# Nanobody design against the YmaF-like protein

Our target is the YmaF-like protein from Fonticella tunisiensis.

Target sequence: MICGHTHYYEGITSCEHGHVHGFAGFTSYAPDTPGHVHYIRGVTTYNNGHVHEYCFYTCPAVPLPGGGHTHLIKGKTAYAAGHIHRMKVYSSDEIM

Starting nanobody, numbered sequentially rather than by an antibody scheme: DVQLVESGGGLVQPGGSLRLSCAASESLSSISLIAWYRQGPGEQRELVAVIAKNGVALYADSVKGRFTISRDNAKNMVYLLMSNLRPEDTAVYYCNRRRRDPWGQGTQVTVSS

A model of the two together, with the target as the first chain:
């Protein structure tokens, strides 16, 4: 049985060196305890001849009006092609 | 509002295959997630699979390796290909964007000899 829940996220990175990348994925699973976090790991879209890998934890759960919760996803990609991009989006509500 | 209509259910023998269809009333390219859920007799509705607009998919452990979710944006269709079906897969299957959205009629899948 799957324990816990996941979230979907998608977005566009900061503009660095004249370009952006898209990103999307599902977080790790985690139990719905107060203040929990999830782990994200993935690869951006291919733009300007390269991609960026990323992996980091979300911010803690933030309750939504009417129930459920979201997470702020804020972090940096790995270095590629001599630079990084920043990621900042809110996830979907929980998927279980 | 987007309307989603399920079809393709039926009676199938154990080990058989079936493809369910989820027809969208508007362009799939504007829809972030579409998921298949199922509800067996006396059971709670459970997530089966979900697909994002970029094609990334996620599966319940009970169906991993046997079911494949896919989307065809040109036809505004999301599919659930079910292989190696078991009696415990018997359920009404639903597609939906969000748990809070109205549920459709569903499509019955019955796996029995």

Nothing here comes from an assay: every structure and every effect on binding is a computed prediction.

1. We begin with L33W/A57L/L58I. The binder's Leu33, in CDR1, rests against target Tyr8 and Phe26; in CDR2, Leu58 leans on that same Phe26 and Ala57 grazes it. The resulting candidate is predicted to be a far looser binder than the starting design, our first template. No reliable pose emerges, so contacts cannot tell us which swap is responsible.

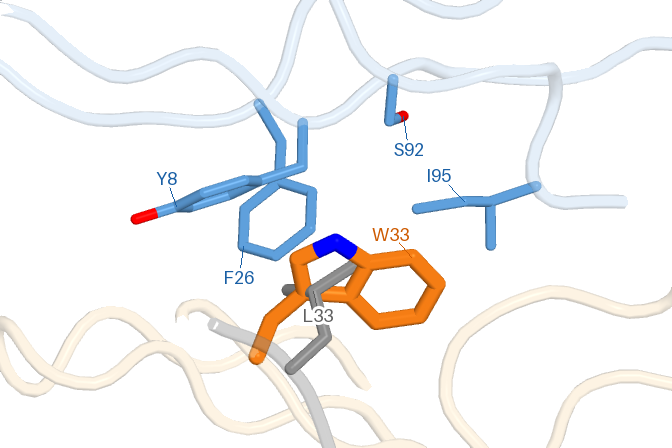
L33W beside target Tyr8, Phe26 and Ile95, with the old side chain gray, the new one orange and the target's residues blue. Only one of the repeated predictions is pictured each time, with dashes for its possible hydrogen bonds; a bond that most other predictions lack is treated as absent in the text.

2. Now take L33S alone, replacing the leucine that lies against target Tyr8 and Phe26. All told, this variant is expected to bind far more weakly. It cannot be placed with confidence, but a small, polar serine would plausibly leave those aromatic rings poorly covered.

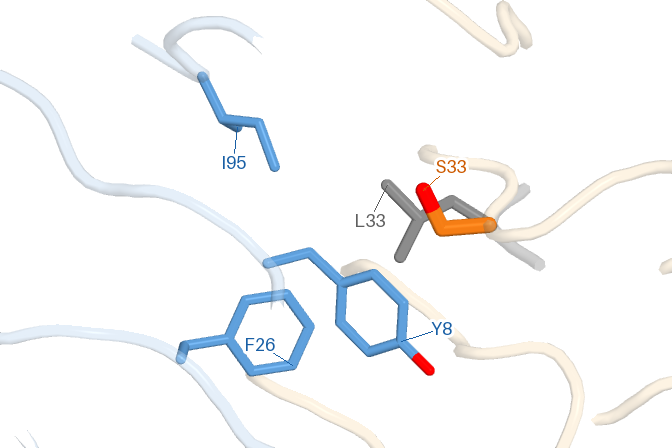
L33S beside target Tyr8, Phe26 and Ile95.

3. L33I/L58Y changes two leucines that meet target Phe26, the first also touching Tyr8. The pair is likely a large setback for predicted binding. With no trustworthy pose, we cannot separate the altered branching at binder position 33 from the added ring at 58.

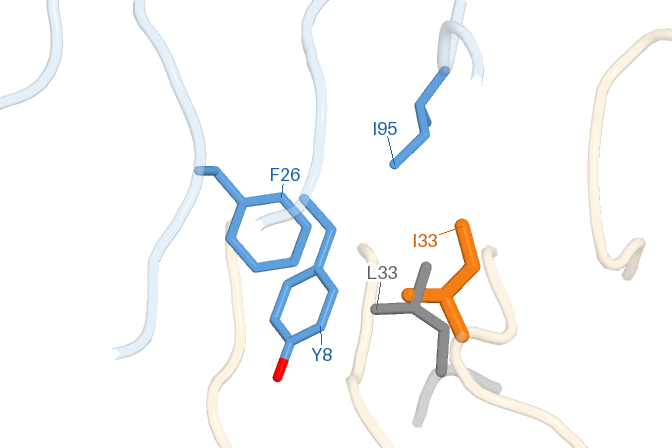
L33I beside target Tyr8, Phe26 and Ile95.

4. K53R replaces a CDR2 lysine that forms a salt bridge with target Glu10. The thing to note is that predicted binding goes up sharply, and this candidate becomes the template. Arg53 keeps the bridge. Binder Asn54 now meets target Ala24 and binder Arg100 reaches target Gly67, while framework Asp61 leaves target Ile2. Arginine's broad guanidinium group may hold the carboxylate in a geometry that seats the nanobody better.

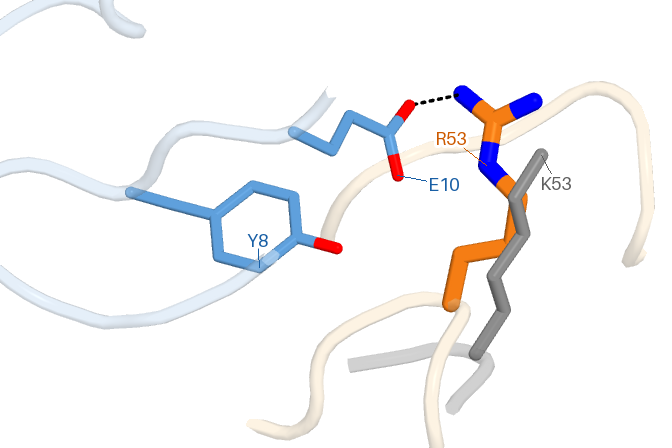
K53R beside target Tyr8 and Glu10.

5. Next comes S32K/L33I/V56I. In the template, Ser32 touches target Tyr8, Leu33 touches target Tyr8, Phe26 and Ile95, and Val56 sits on Phe26. The result is modelled as a tighter binder, and we carry all three swaps forward. Lys32 lies along target Tyr8 and Glu10, Ile33 keeps Tyr8 and Ile95, Ile56 stays on Phe26, and framework Leu47 gains Ile95. A positive charge near the glutamate and closer nonpolar packing may both help, though no swap is isolated.

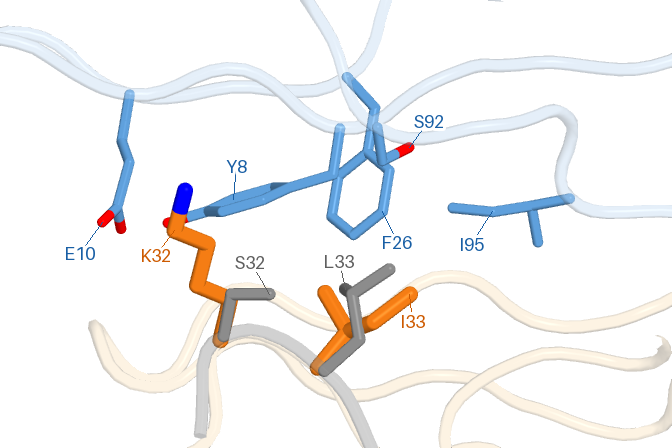
L33I/S32K beside target Tyr8, Glu10, Phe26 and Ile95.

6. N54T changes a CDR2 asparagine that only brushes target Tyr8 and Ala24. On balance, the variant is predicted to bind about the same, so the template stays. Thr54 hydrogen-bonds to Tyr8 and settles against Ala24, but binder Ala52 loses target Phe26. Perhaps the gains and the loss cancel.

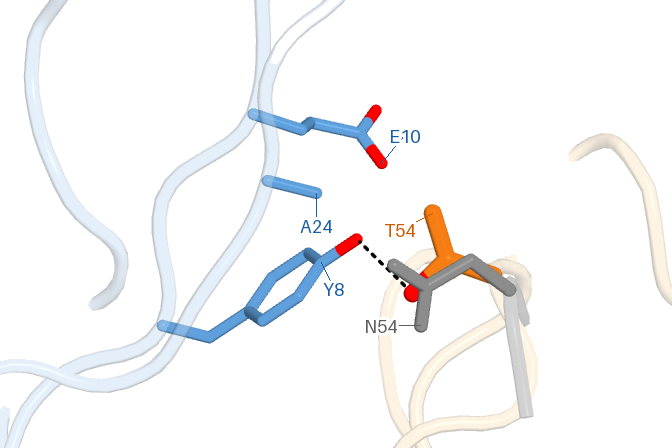
N54T beside target Tyr8, Glu10 and Ala24.

7. I56A trims a CDR2 side chain resting on target Phe26. For predicted binding it is likely a wash, and we keep Ile56. Alanine still reaches the ring, although binder Leu47 loses target Ile95. Bulk here seems dispensable.

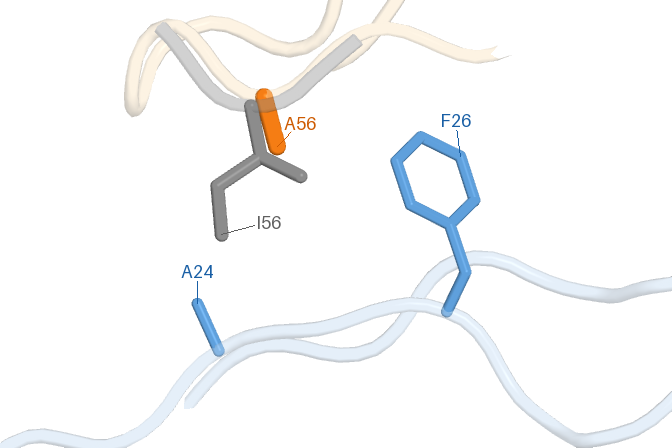
I56A beside target Ala24 and Phe26.

8. V50W/N54M/L58Y alters CDR2, where Val50 and Leu58 contact target Phe26 and Asn54 skims target Tyr8 and Ala24. Here we note that computed binding goes down steeply. No dependable pose is found. Two larger aromatic side chains might crowd Phe26, but that is an inference from their size.

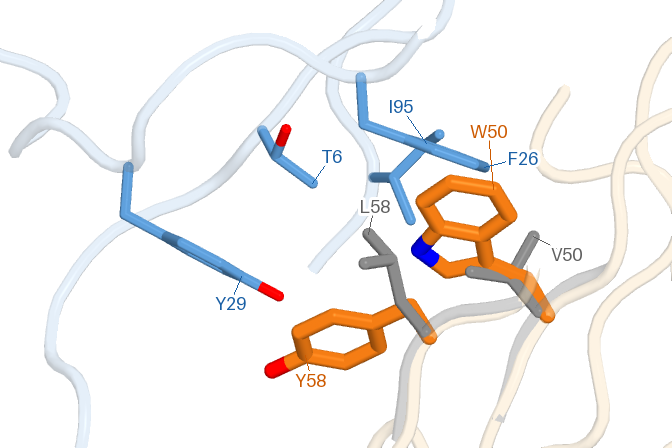
V50W/L58Y, with the variant laid onto the earlier design's pose, beside target Thr6, Phe26, Tyr29 and Ile95.

9. Consider I31K/A52G/R100E. Binder Ile31 has no lasting contact, Ala52 touches target Tyr8 and Phe26, and Arg100, in CDR3, lies over target Gly67 and Gly68 while forming a salt bridge with Glu94. This candidate is predicted to be a much looser binder than the template. Its placement is uncertain. Putting a negative charge near target Asp93 and Glu94 could be repulsive, though the other swaps may contribute.

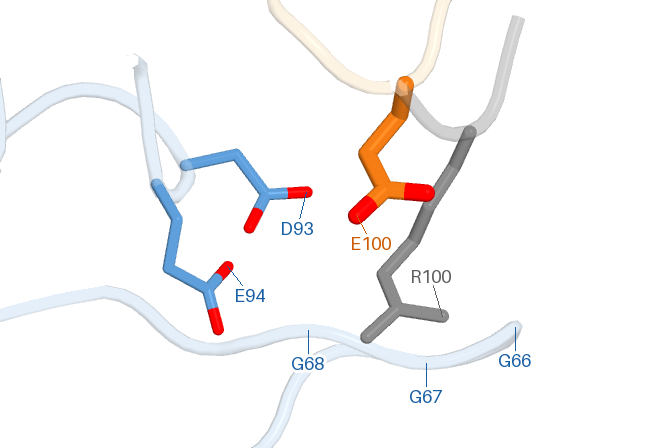
R100E beside target Gly67, Gly68, Asp93 and Glu94.

10. R53S removes the arginine paired with target Glu10. All told, the variant is expected to bind more weakly. Ser53 makes only glancing contact with target Tyr8 and Glu10. Binder Lys32 takes up a salt bridge with that glutamate, but apparently cannot replace what arginine supplies.

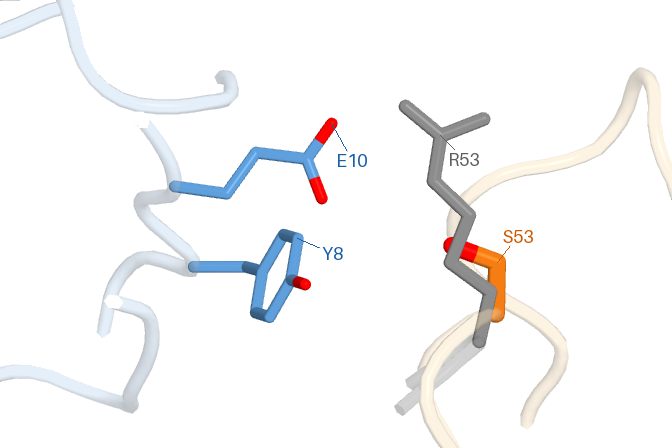
R53S beside target Tyr8 and Glu10.

11. L58F puts a ring in place of the leucine against target Phe26. It is likely a major setback for modelled binding. Yet Phe58 keeps Phe26 and adds target Thr6 and Tyr29, while binder Val50 gains target Ile95. These contacts do not explain the drop: touching more of the target need not mean fitting it better.

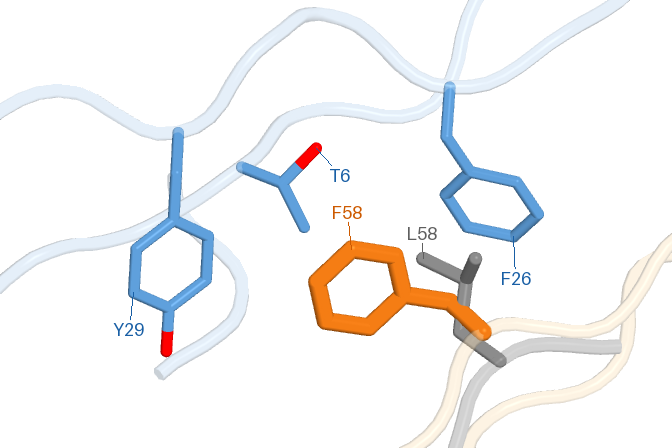
L58F beside target Thr6, Phe26 and Tyr29.

12. R53N/R98V/R100S replaces three binder arginines. Arg53 pairs with target Glu10, Arg98 leans on target Asp93, and Arg100 meets target Gly67, Gly68 and Glu94. Note that predicted binding goes down. Asn53 and Ser100 hold no stable contacts, and Val98 touches target Ile95 instead. Among other shifts, binder Lys32 bridges to Glu10 and binder Arg99 leaves target Met96. Losing positive charge opposite acidic residues is a plausible cause.

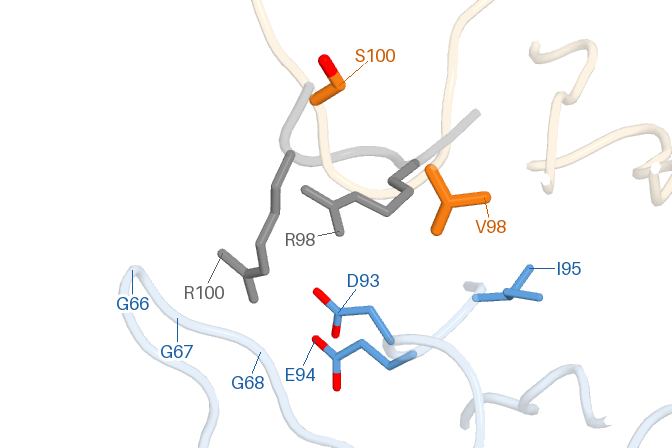
R100S/R98V beside target Gly67, Gly68, Asp93, Glu94 and Ile95.

13. R53S/R100G exchanges the arginines that bridge to target Glu10 and Glu94. What comes out is computed to be a looser binder than the template. Neither new residue stays engaged, and binder Arg98 and Arg99 lose target Asp93 and Met96. Fresh contacts from binder Lys32, Asn54 and Ile56 seem insufficient to compensate. Since R53S alone also does worse, we cannot assign a cost to R100G.

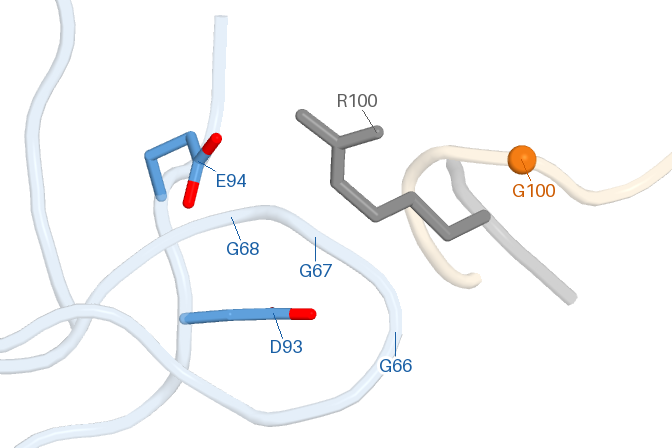
R100G beside target Gly67, Gly68, Asp93 and Glu94.

14. In L58E/R99N, the outgoing leucine contacts target Phe26 and the arginine contacts target Met96. Taken together, the swaps give a variant predicted to bind far more weakly. Glu58 remains on Phe26, and Asn99 hydrogen-bonds to the Met96 backbone. Among other changes, binder Arg100 gains a bridge to target Asp93 but leaves Gly67. Burying a carboxylate against a nonpolar ring may be costly, as may losing Arg99.

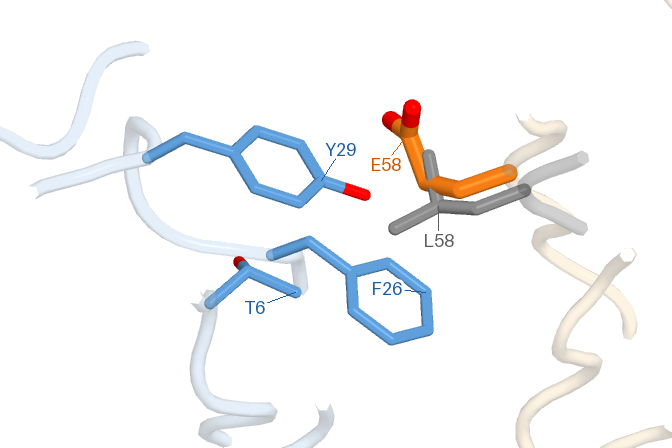
L58E beside target Thr6, Phe26 and Tyr29.

15. R99G/R100K acts on CDR3, where Arg99 touches target Met96 and Arg100 spans target Gly67, Gly68 and Glu94. This is likely a large step back in predicted binding. Gly99 makes no persistent contact; Lys100 bridges to target Asp93 and Glu94 but no longer covers the glycines. Salt bridges alone seem insufficient here: arginine's packing may matter, and glycine may loosen the loop.

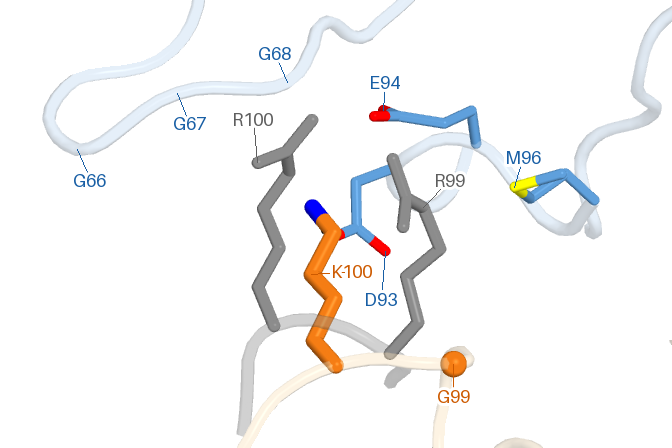
R100K/R99G beside target Gly67, Gly68, Asp93, Glu94 and Met96.

16. N54T/A57T changes binder Asn54, which grazes target Tyr8 and Ala24, and Ala57, which has no regular partner in the template. Note here that expected binding goes up, and this becomes the template. Thr54 hydrogen-bonds to Tyr8 and rests on Ala24, while Thr57 just brushes target Phe26. Binder Ile56 gains target Tyr8 and Gly25, and binder Ala52 loses Phe26. Because N54T alone makes little difference, A57T appears to tip the balance, by itself or with Thr54, perhaps because its branched side chain steadies the CDR2 backbone.

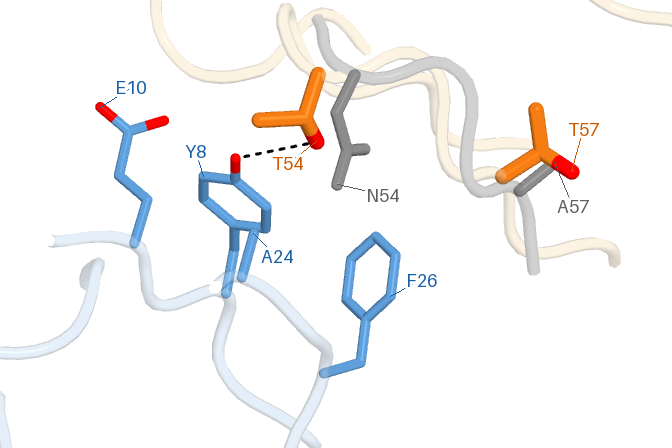
N54T/A57T beside target Tyr8, Glu10, Ala24 and Phe26.

17. I33M replaces the CDR1 isoleucine against target Tyr8 and Ile95. The resulting nanobody is predicted to be a looser binder than the template. Met33 keeps both partners, but binder Lys32 loses Tyr8. The longer, more flexible methionine may fit less snugly and disturb its neighbour.

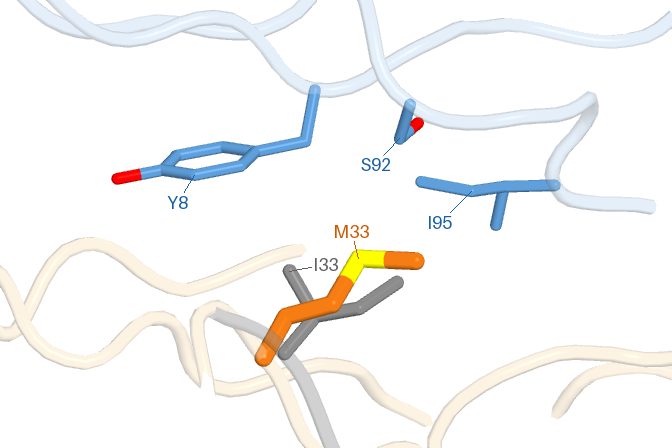
I33M beside target Tyr8, Ser92 and Ile95.

The best design overall is candidate 16, carrying S32K/L33I/K53R/N54T/V56I/A57T. It is predicted to bind far better than the start, with a confidently modelled interface.

Final sequence: DVQLVESGGGLVQPGGSLRLSCAASESLSSIKIIAWYRQGPGEQRELVAVIARTGITLYADSVKGRFTISRDNAKNMVYLLMSNLRPEDTAVYYCNRRRRDPWGQGTQVTVSS

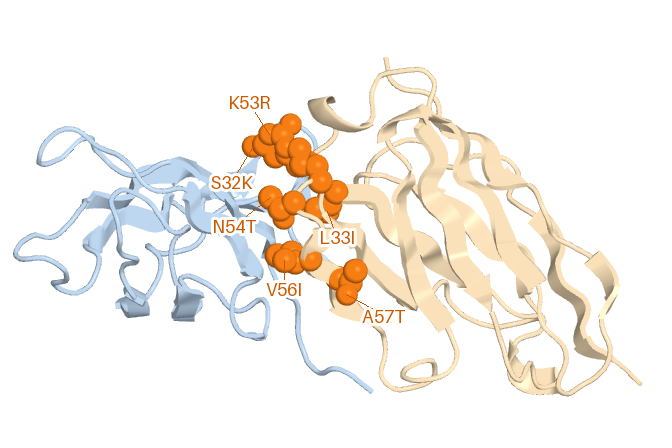
The whole final complex, with the target pale blue, the binder pale orange and the side chains that differ from the start as orange spheres.

So what does this target want? Over its Tyr8, Phe26 and Ile95, the predictions favor aliphatic side chains of modest size, notably the binder's Ile33 and Leu58, alongside Leu47, Val50, Ala52 and Ile56. Position 56 tolerates alanine, and threonines at 54 and 57 are favored together.

Around that patch, they favor arginine at binder position 53, facing target Glu10, which is the clearest gain from a single swap. They also favor keeping the CDR3 arginines at 98 to 100 against target Asp93, Glu94, Met96, Gly67 and Gly68, although those are changed only in combinations.

The predictions argue against serine or methionine at binder position 33, serine at 53 and phenylalanine at 58. Indeed, every candidate that replaces Leu58, alone or with other swaps, is predicted to bind far worse.